Nanobody design against a DUF2190 domain-containing protein

The target is a DUF2190 domain-containing protein from Geobacteraceae: MRPGNRYNYFIQGAIPRYRFVTPGTVDRSVKVAAGATAPLIGVCHDINLADGERGDIVRDAMPEIEYGGTITRGDLLTADAEGRAIAVVDPAAGTTVYYGAIAEVSGVVGDICPTFLAIGKLIGPAV

The starting nanobody, numbered sequentially along its chain, is: DVQLQASGGGSVQAGGSLRLSCVASQNARISNYVGWYRQVPGSQRERVALIYLEFTFLAGSVEGRFTISRDNAKNSIYLQMNNLKPEDSAVYYCRALYDRFYWGQGTQVTVSS

A model of the two together, with the target as the first chain:
Amino acid sequence: MRPGNRYNYFIQGAIPRYRFVTPGTVDRSVKVAAGATAPLIGVCHDINLADGERGDIVRDAMPEIEYGGTITRGDLLTADAEGRAIAVVDPAAGTTVYYGAIAEVSGVVGDICPTFLAIGKLIGPAV
Amino acid sequence: DVQLQASGGGSVQAGGSLRLSCVASQNARISNYVGWYRQVPGSQRERVALIYLEFTFLAGSVEGRFTISRDNAKNSIYLQMNNLKPEDSAVYYCRALYDRFYWGQGTQVTVSS
């Protein structure tokens, strides 16, 4: 497995390994992505990251991510409330959700699985 | 908005083959993330195949019988369906990711025993 390039950030709040991350509140910081509406920039890979330290985030290639639900290979993935991967559902009208990966393998909640990191947004119908 | 044209459905006997095509219209480039779904009346659409760039994913029920492929020169995604079975009978739809998911219209596949 090739986990991709690692980029160093200031850590805002402890981030468990294998979670999606979102920009923090200050320059060059990240925090756990707490839901599908959080913009995604990468993954906290194989090391837990402590609040107030600097840590590495994987922003490309094929990192592993913990699943937060039932995933079928090929699913487009977004963050749950704890930054785990769940399948994207279509956004409600007037809303935007962010996706961060495509599942390489099927799995269930708690599985740690390889993904194709692919970051983007999905917009809902106009209101 | 992007419109997707799905075509190639028809009737065949069990063991036969069909090839479905999904083409983006209005000068839109076909998406890197395209899936084929099928639906029988009273059920939810189920994904049978997906292509992301050159990576392909097939449902277990069609593995070894169906192949999904991309032809960028023709702006098309194909689903080759071989060794068709009556349980493959369904309306087939393609779905592509842009800034939204877009669905093509359905094309009926009917496999008689």

All structures and binding effects described here are computed, not measured in a laboratory.

Q: What does Phe55Ile/Arg95Asn do to the starting binder?

A: Predicted affinity is lower. Ile55 in CDR2 still meets target Phe116, but Asn95 in CDR3 gives up arginine's salt bridge to target Asp90. Binder Tyr33 also loses its hydrogen bond to the backbone of target Leu76. The missing charge pair plausibly matters, though either edit could contribute.

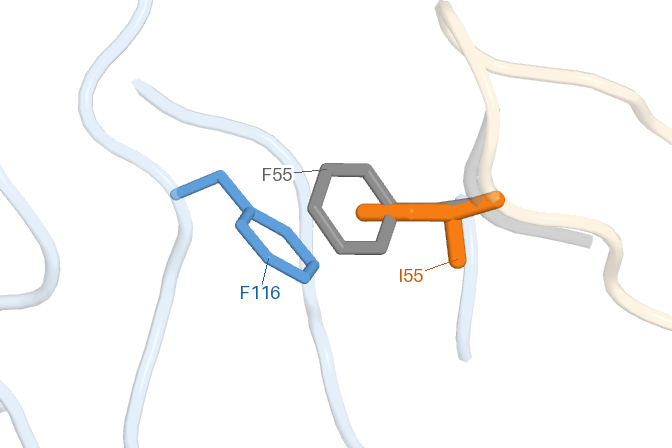
Phe55Ile beside target Phe116, with the old side chain gray, the new one orange and target residues blue. Each close-up shows one of several predicted models, with close polar atoms joined by dashes; some don't hold up in repeat predictions, and the text doesn't count them.

Q: How does Tyr33Ile/Tyr52Phe fare?

A: The mutant has much lower predicted affinity and cannot be placed reliably on the target. In the current lead, these CDR1 and CDR2 tyrosines both touch target Ile102, and Tyr33 hydrogen-bonds to the backbone of target Gly74 and Leu76. Isoleucine has no hydroxyl to offer there.

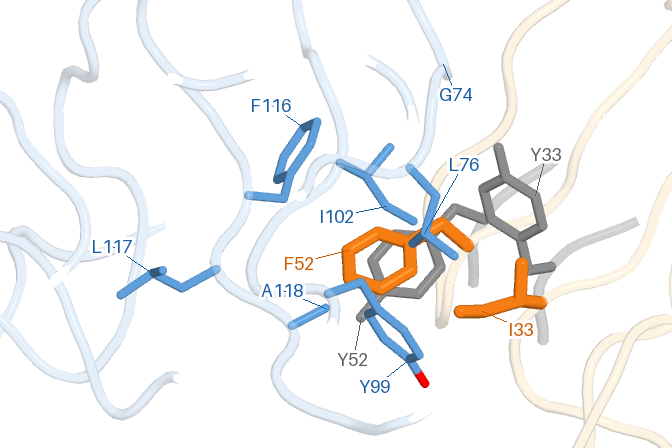
Tyr33Ile/Tyr52Phe near target Gly74, Leu76 and Ile102.

Q: What happens with Phe55Val/Asp99Met?

A: Affinity is predicted to be lower. Val55 still reaches target Phe116, and Met99 in CDR3 keeps both the contact and the backbone hydrogen bond with target Ile123. Neighboring binder Arg100 loses touch with Ile123, but such small changes leave the cause unclear.

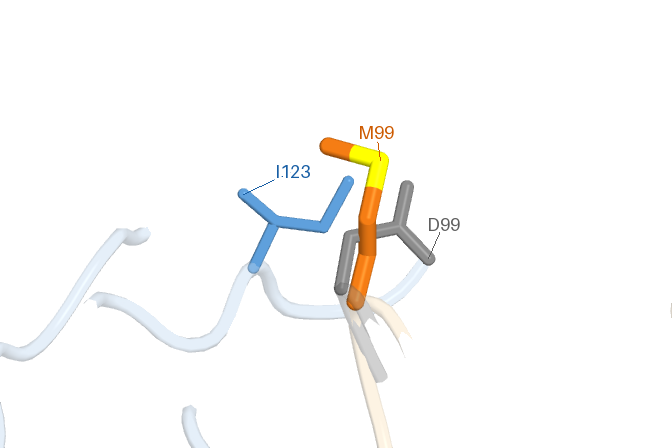
Asp99Met beside target Ile123.

Q: What about Phe57Val in CDR2?

A: This edit gives lower predicted affinity. The phenylalanine spans target Arg73, Gly74, Glu104 and Phe116, whereas valine reaches only Arg73 and is probably too small to cover the patch. Binder Tyr52 now touches Gly74, while binder Arg100 loses its hydrogen bond to the backbone of target Gly124.

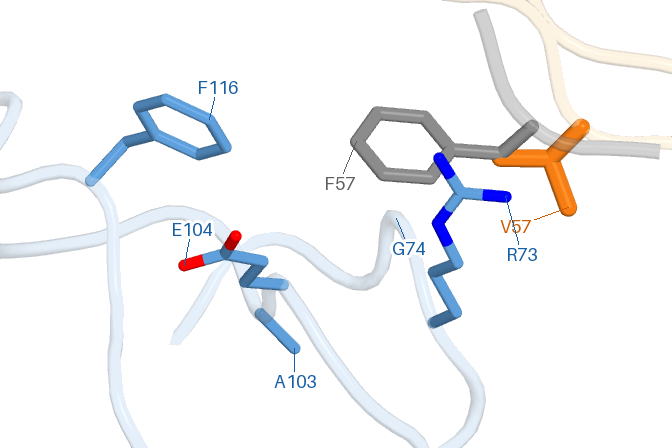
Phe57Val among target Arg73, Gly74, Glu104 and Phe116.

Q: What is the effect of Leu50Gln/Leu58Trp, both in CDR2?

A: Predicted affinity is far lower. Gln50 stays against target Gly74 and hydrogen-bonds to its backbone, as binder Arg47 now does too. However, Trp58 only grazes target Arg73, losing leucine's backbone hydrogen bond, and binder Phe57 leaves target Glu104. Burying a polar group or displacing the backbone may cost more than the new bonds return.

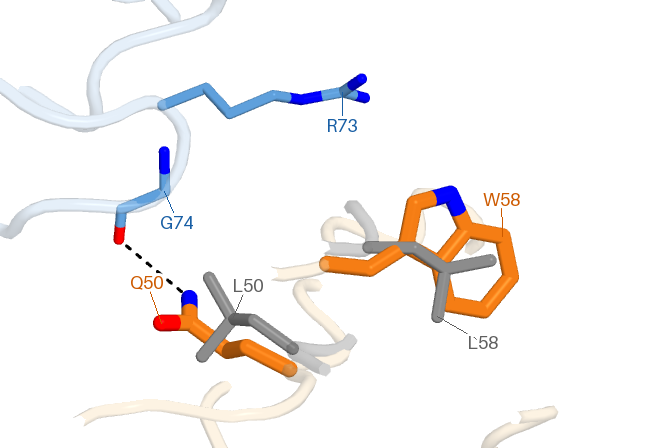
Leu50Gln/Leu58Trp beside target Arg73 and Gly74.

Q: How does CDR3 respond to Leu97Trp/Phe101Leu?

A: Modelled affinity is much lower, with no dependable bound structure. In the current lead, Leu97 rests against target Leu76 and Tyr99, and Phe101 against target Leu76 and Leu122. Both replacements are hydrophobic, so this patch seems to need a particular shape as well.

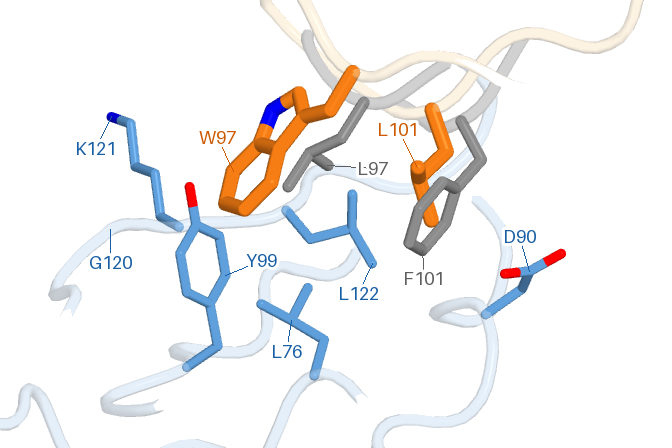
Leu97Trp/Phe101Leu overlaid on the earlier design's pose, near target Leu76, Tyr99 and Leu122.

Q: What comes of Leu97Val/Arg100His?

A: Predicted affinity is sharply lower. The shorter Val97 only brushes target Leu76 and Leu122, and His100 keeps target Ile123 but loses the hydrogen bond to Gly124. Binder Phe101 trades target Leu76 for Asp90, and binder Tyr33 loses its bond to Leu76. Together these changes suggest a looser fit around Leu76.

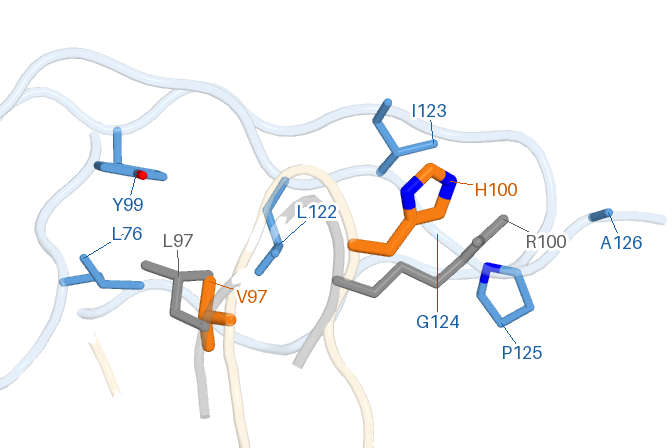
Leu97Val/Arg100His near target Leu76, Tyr99, Ile123 and Gly124.

Q: And Phe57Glu?

A: The mutant's predicted affinity is far lower. Glutamate forms a salt bridge with target Arg73 but abandons target Gly74, Glu104 and Phe116. The charge pair apparently cannot replace the ring's broad coverage, and nearby Glu104 may repel the new acid.

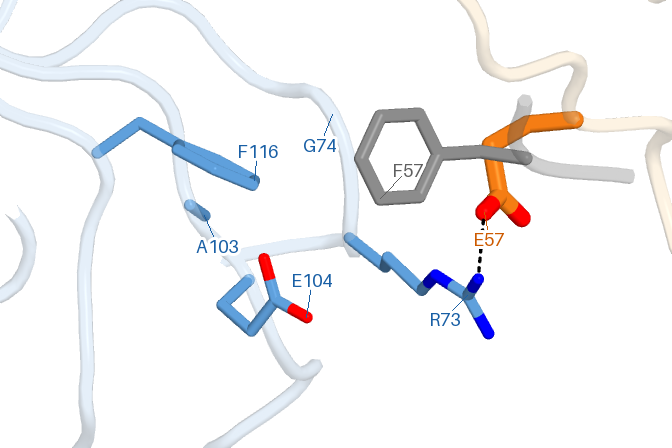
Phe57Glu among target Arg73, Gly74, Glu104 and Phe116.

Q: What does Phe55Ala change?

A: It leaves predicted affinity much lower. Alanine makes no lasting contact with the target, where phenylalanine lay against target Phe116. Binder Phe57 also loses target Glu104, and binder Arg100 loses target Ile123 and Gly124, so a sizeable side chain at 55 may steady the whole interface.

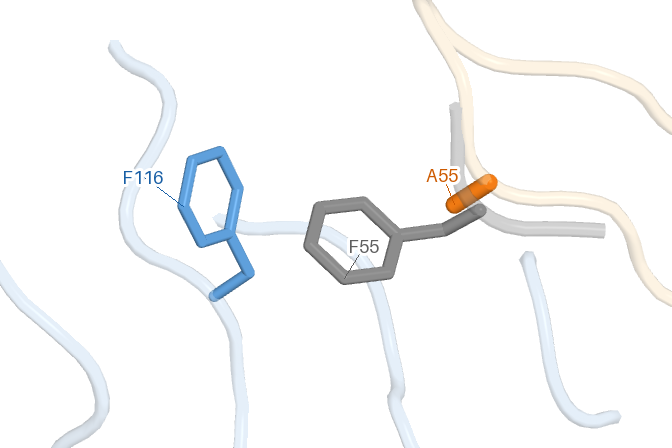
Phe55Ala beside target Phe116.

Q: Where does Phe57Asp/Asp99Gly leave the binder?

A: Computed affinity is far lower, and the binding position is uncertain. Aspartate removes the ring covering target Arg73 and its neighbors, while glycine may loosen the backbone that pairs with target Ile123. The earlier single edits at 57 make the lost ring a likely contributor.

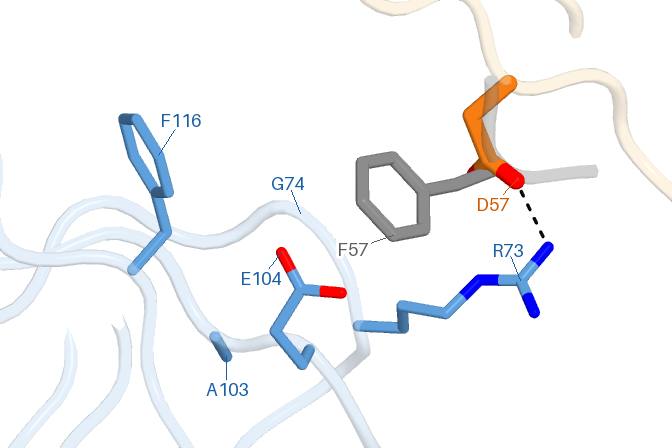
Phe57Asp near target Arg73, Gly74, Glu104 and Phe116.

Q: What does Phe55Tyr change?

A: Predicted affinity is higher, and this mutant becomes the current lead. Tyrosine keeps the ring against target Phe116, which binder Tyr52 now touches too. The hydroxyl makes no identified hydrogen bond to the target, so the benefit may come from a closer fit around Phe116.

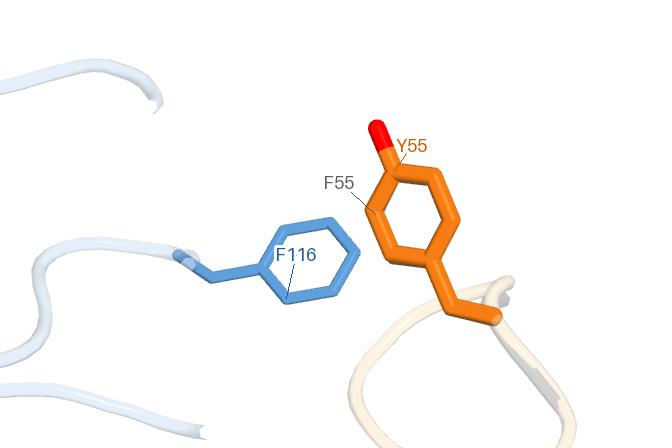
Phe55Tyr beside target Phe116.

Q: With Tyr55 in place, how does Arg95Asn/Arg100Tyr fare?

A: Affinity is predicted to be much lower, and no convincing complex emerges. The edits remove the arginine that pairs with target Asp90 and the one that bonds to target Gly124. Both CDR3 anchors may matter, but their effects cannot be separated.

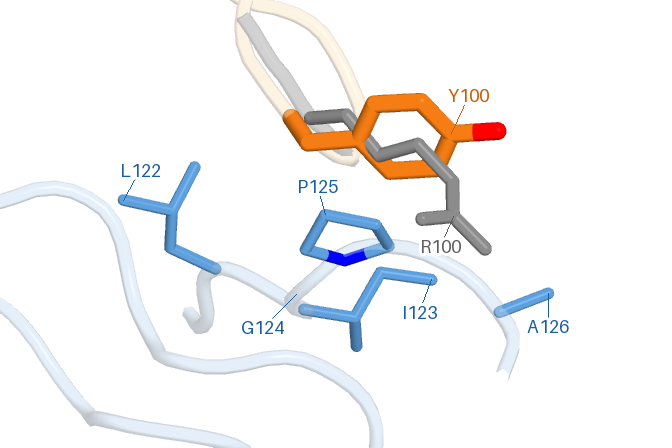
Arg100Tyr overlaid on the earlier design's pose, near target Ile123, Gly124 and Pro125.

Q: What happens with Tyr52Trp?

A: The result is lower predicted affinity. Tryptophan retains target Ile102 and Phe116, and binder Leu97 gains target Leu122. However, binder Phe57 loses target Glu104 and binder Arg100 loses its bond to target Gly124. The larger ring perhaps nudges the binder out of position.

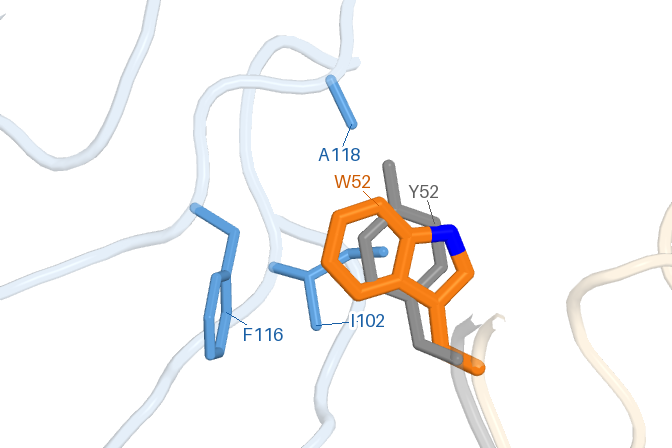
Tyr52Trp near target Ile102, Phe116 and Ala118.

Q: What about Leu50Arg/Tyr52Pro?

A: Predicted affinity is far lower, and the model cannot settle on a binding mode. Arginine brings a long, charged chain to where leucine lay against target Gly74. Proline removes the ring touching target Ile102 and Phe116 and may distort CDR2.

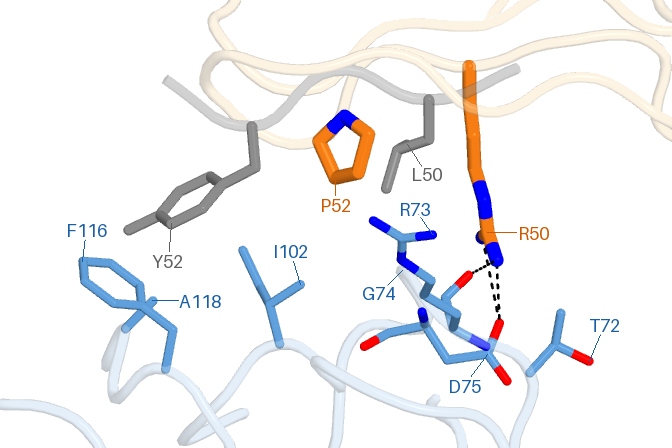
Leu50Arg/Tyr52Pro near target Gly74, Ile102 and Phe116.

Q: What is the effect of Tyr55Arg/Phe101Trp?

A: The mutant has higher predicted affinity and becomes the current lead. Arg55 still lies against target Phe116, though binder Tyr52 no longer does. Trp101 keeps target Leu76 and Leu122 and also touches and hydrogen-bonds to target Asp90. An indole suits a hydrophobic patch with an acidic edge, but neither edit is tested alone, so the credit stays with the pair.

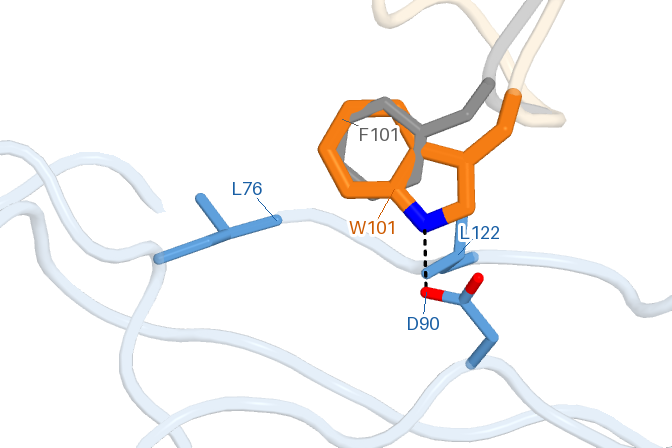
Phe101Trp near target Leu76, Asp90 and Leu122.

Q: How does Tyr52Phe/Arg100Leu compare with this current lead?

A: Its predicted affinity is much lower, with no trustworthy placement on the target. Phenylalanine drops the hydroxyl from the ring beside target Ile102, and leucine lacks arginine's polar end to bond with target Gly124. Either loss could be responsible.

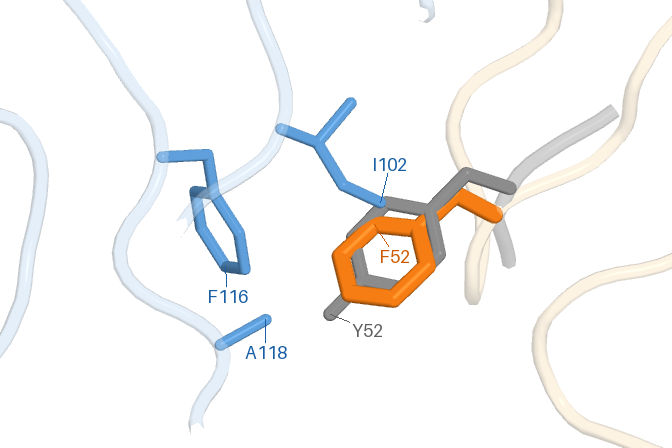
Tyr52Phe near target Ile102, Phe116 and Ala118.

Q: Which design comes out best overall?

A: The starting nanobody with Phe55Arg/Phe101Trp, reached by way of Tyr55, has the highest predicted affinity and a confidently modelled interface. Its sequence is: DVQLQASGGGSVQAGGSLRLSCVASQNARISNYVGWYRQVPGSQRERVALIYLERTFLAGSVEGRFTISRDNAKNSIYLQMNNLKPEDSAVYYCRALYDRWYWGQGTQVTVSS

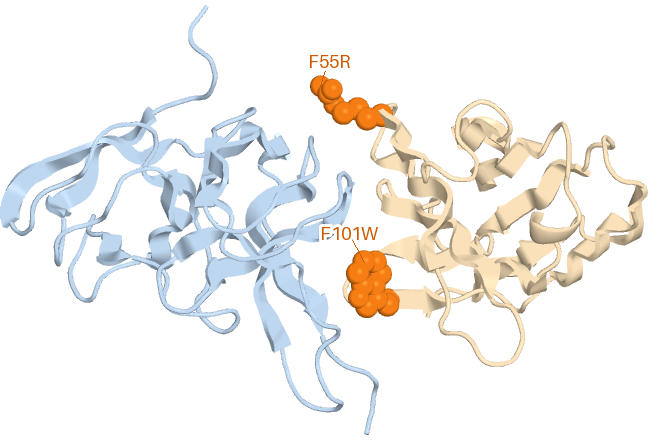
The whole final complex, with the target pale blue, the binder pale orange and side chains that differ from the start as orange spheres.

Q: What does this target want from a binder?

A: The predictions favor broad side chains over its hydrophobic patches, with polar anchors alongside. In CDR2, that means Phe57 across target Arg73, Gly74 and Glu104, Tyr52 against target Ile102, and a large residue at 55 against target Phe116: tyrosine, or arginine in the design with Trp101. In CDR3, Leu97 and Trp101 cover target Leu76, with the tryptophan also reaching target Leu122 and Asp90.

The favored designs all keep binder Tyr33 bonded to the backbone of target Gly74 and Leu76, Arg95 paired with target Asp90, and Arg100 bonded to target Gly124. Binder Leu50 touches target Gly74, while Leu58 and Asp99 make backbone bonds with target Arg73 and Ile123, respectively. These positions are tested only in paired edits. Framework Arg47 and Glu63, never edited, form salt bridges with target Asp75 and Arg73, respectively.

The predictions disfavor alanine at binder position 55, valine or an acid at 57, and tryptophan at 52. They also warn against trading a well-fitted ring for a new salt bridge.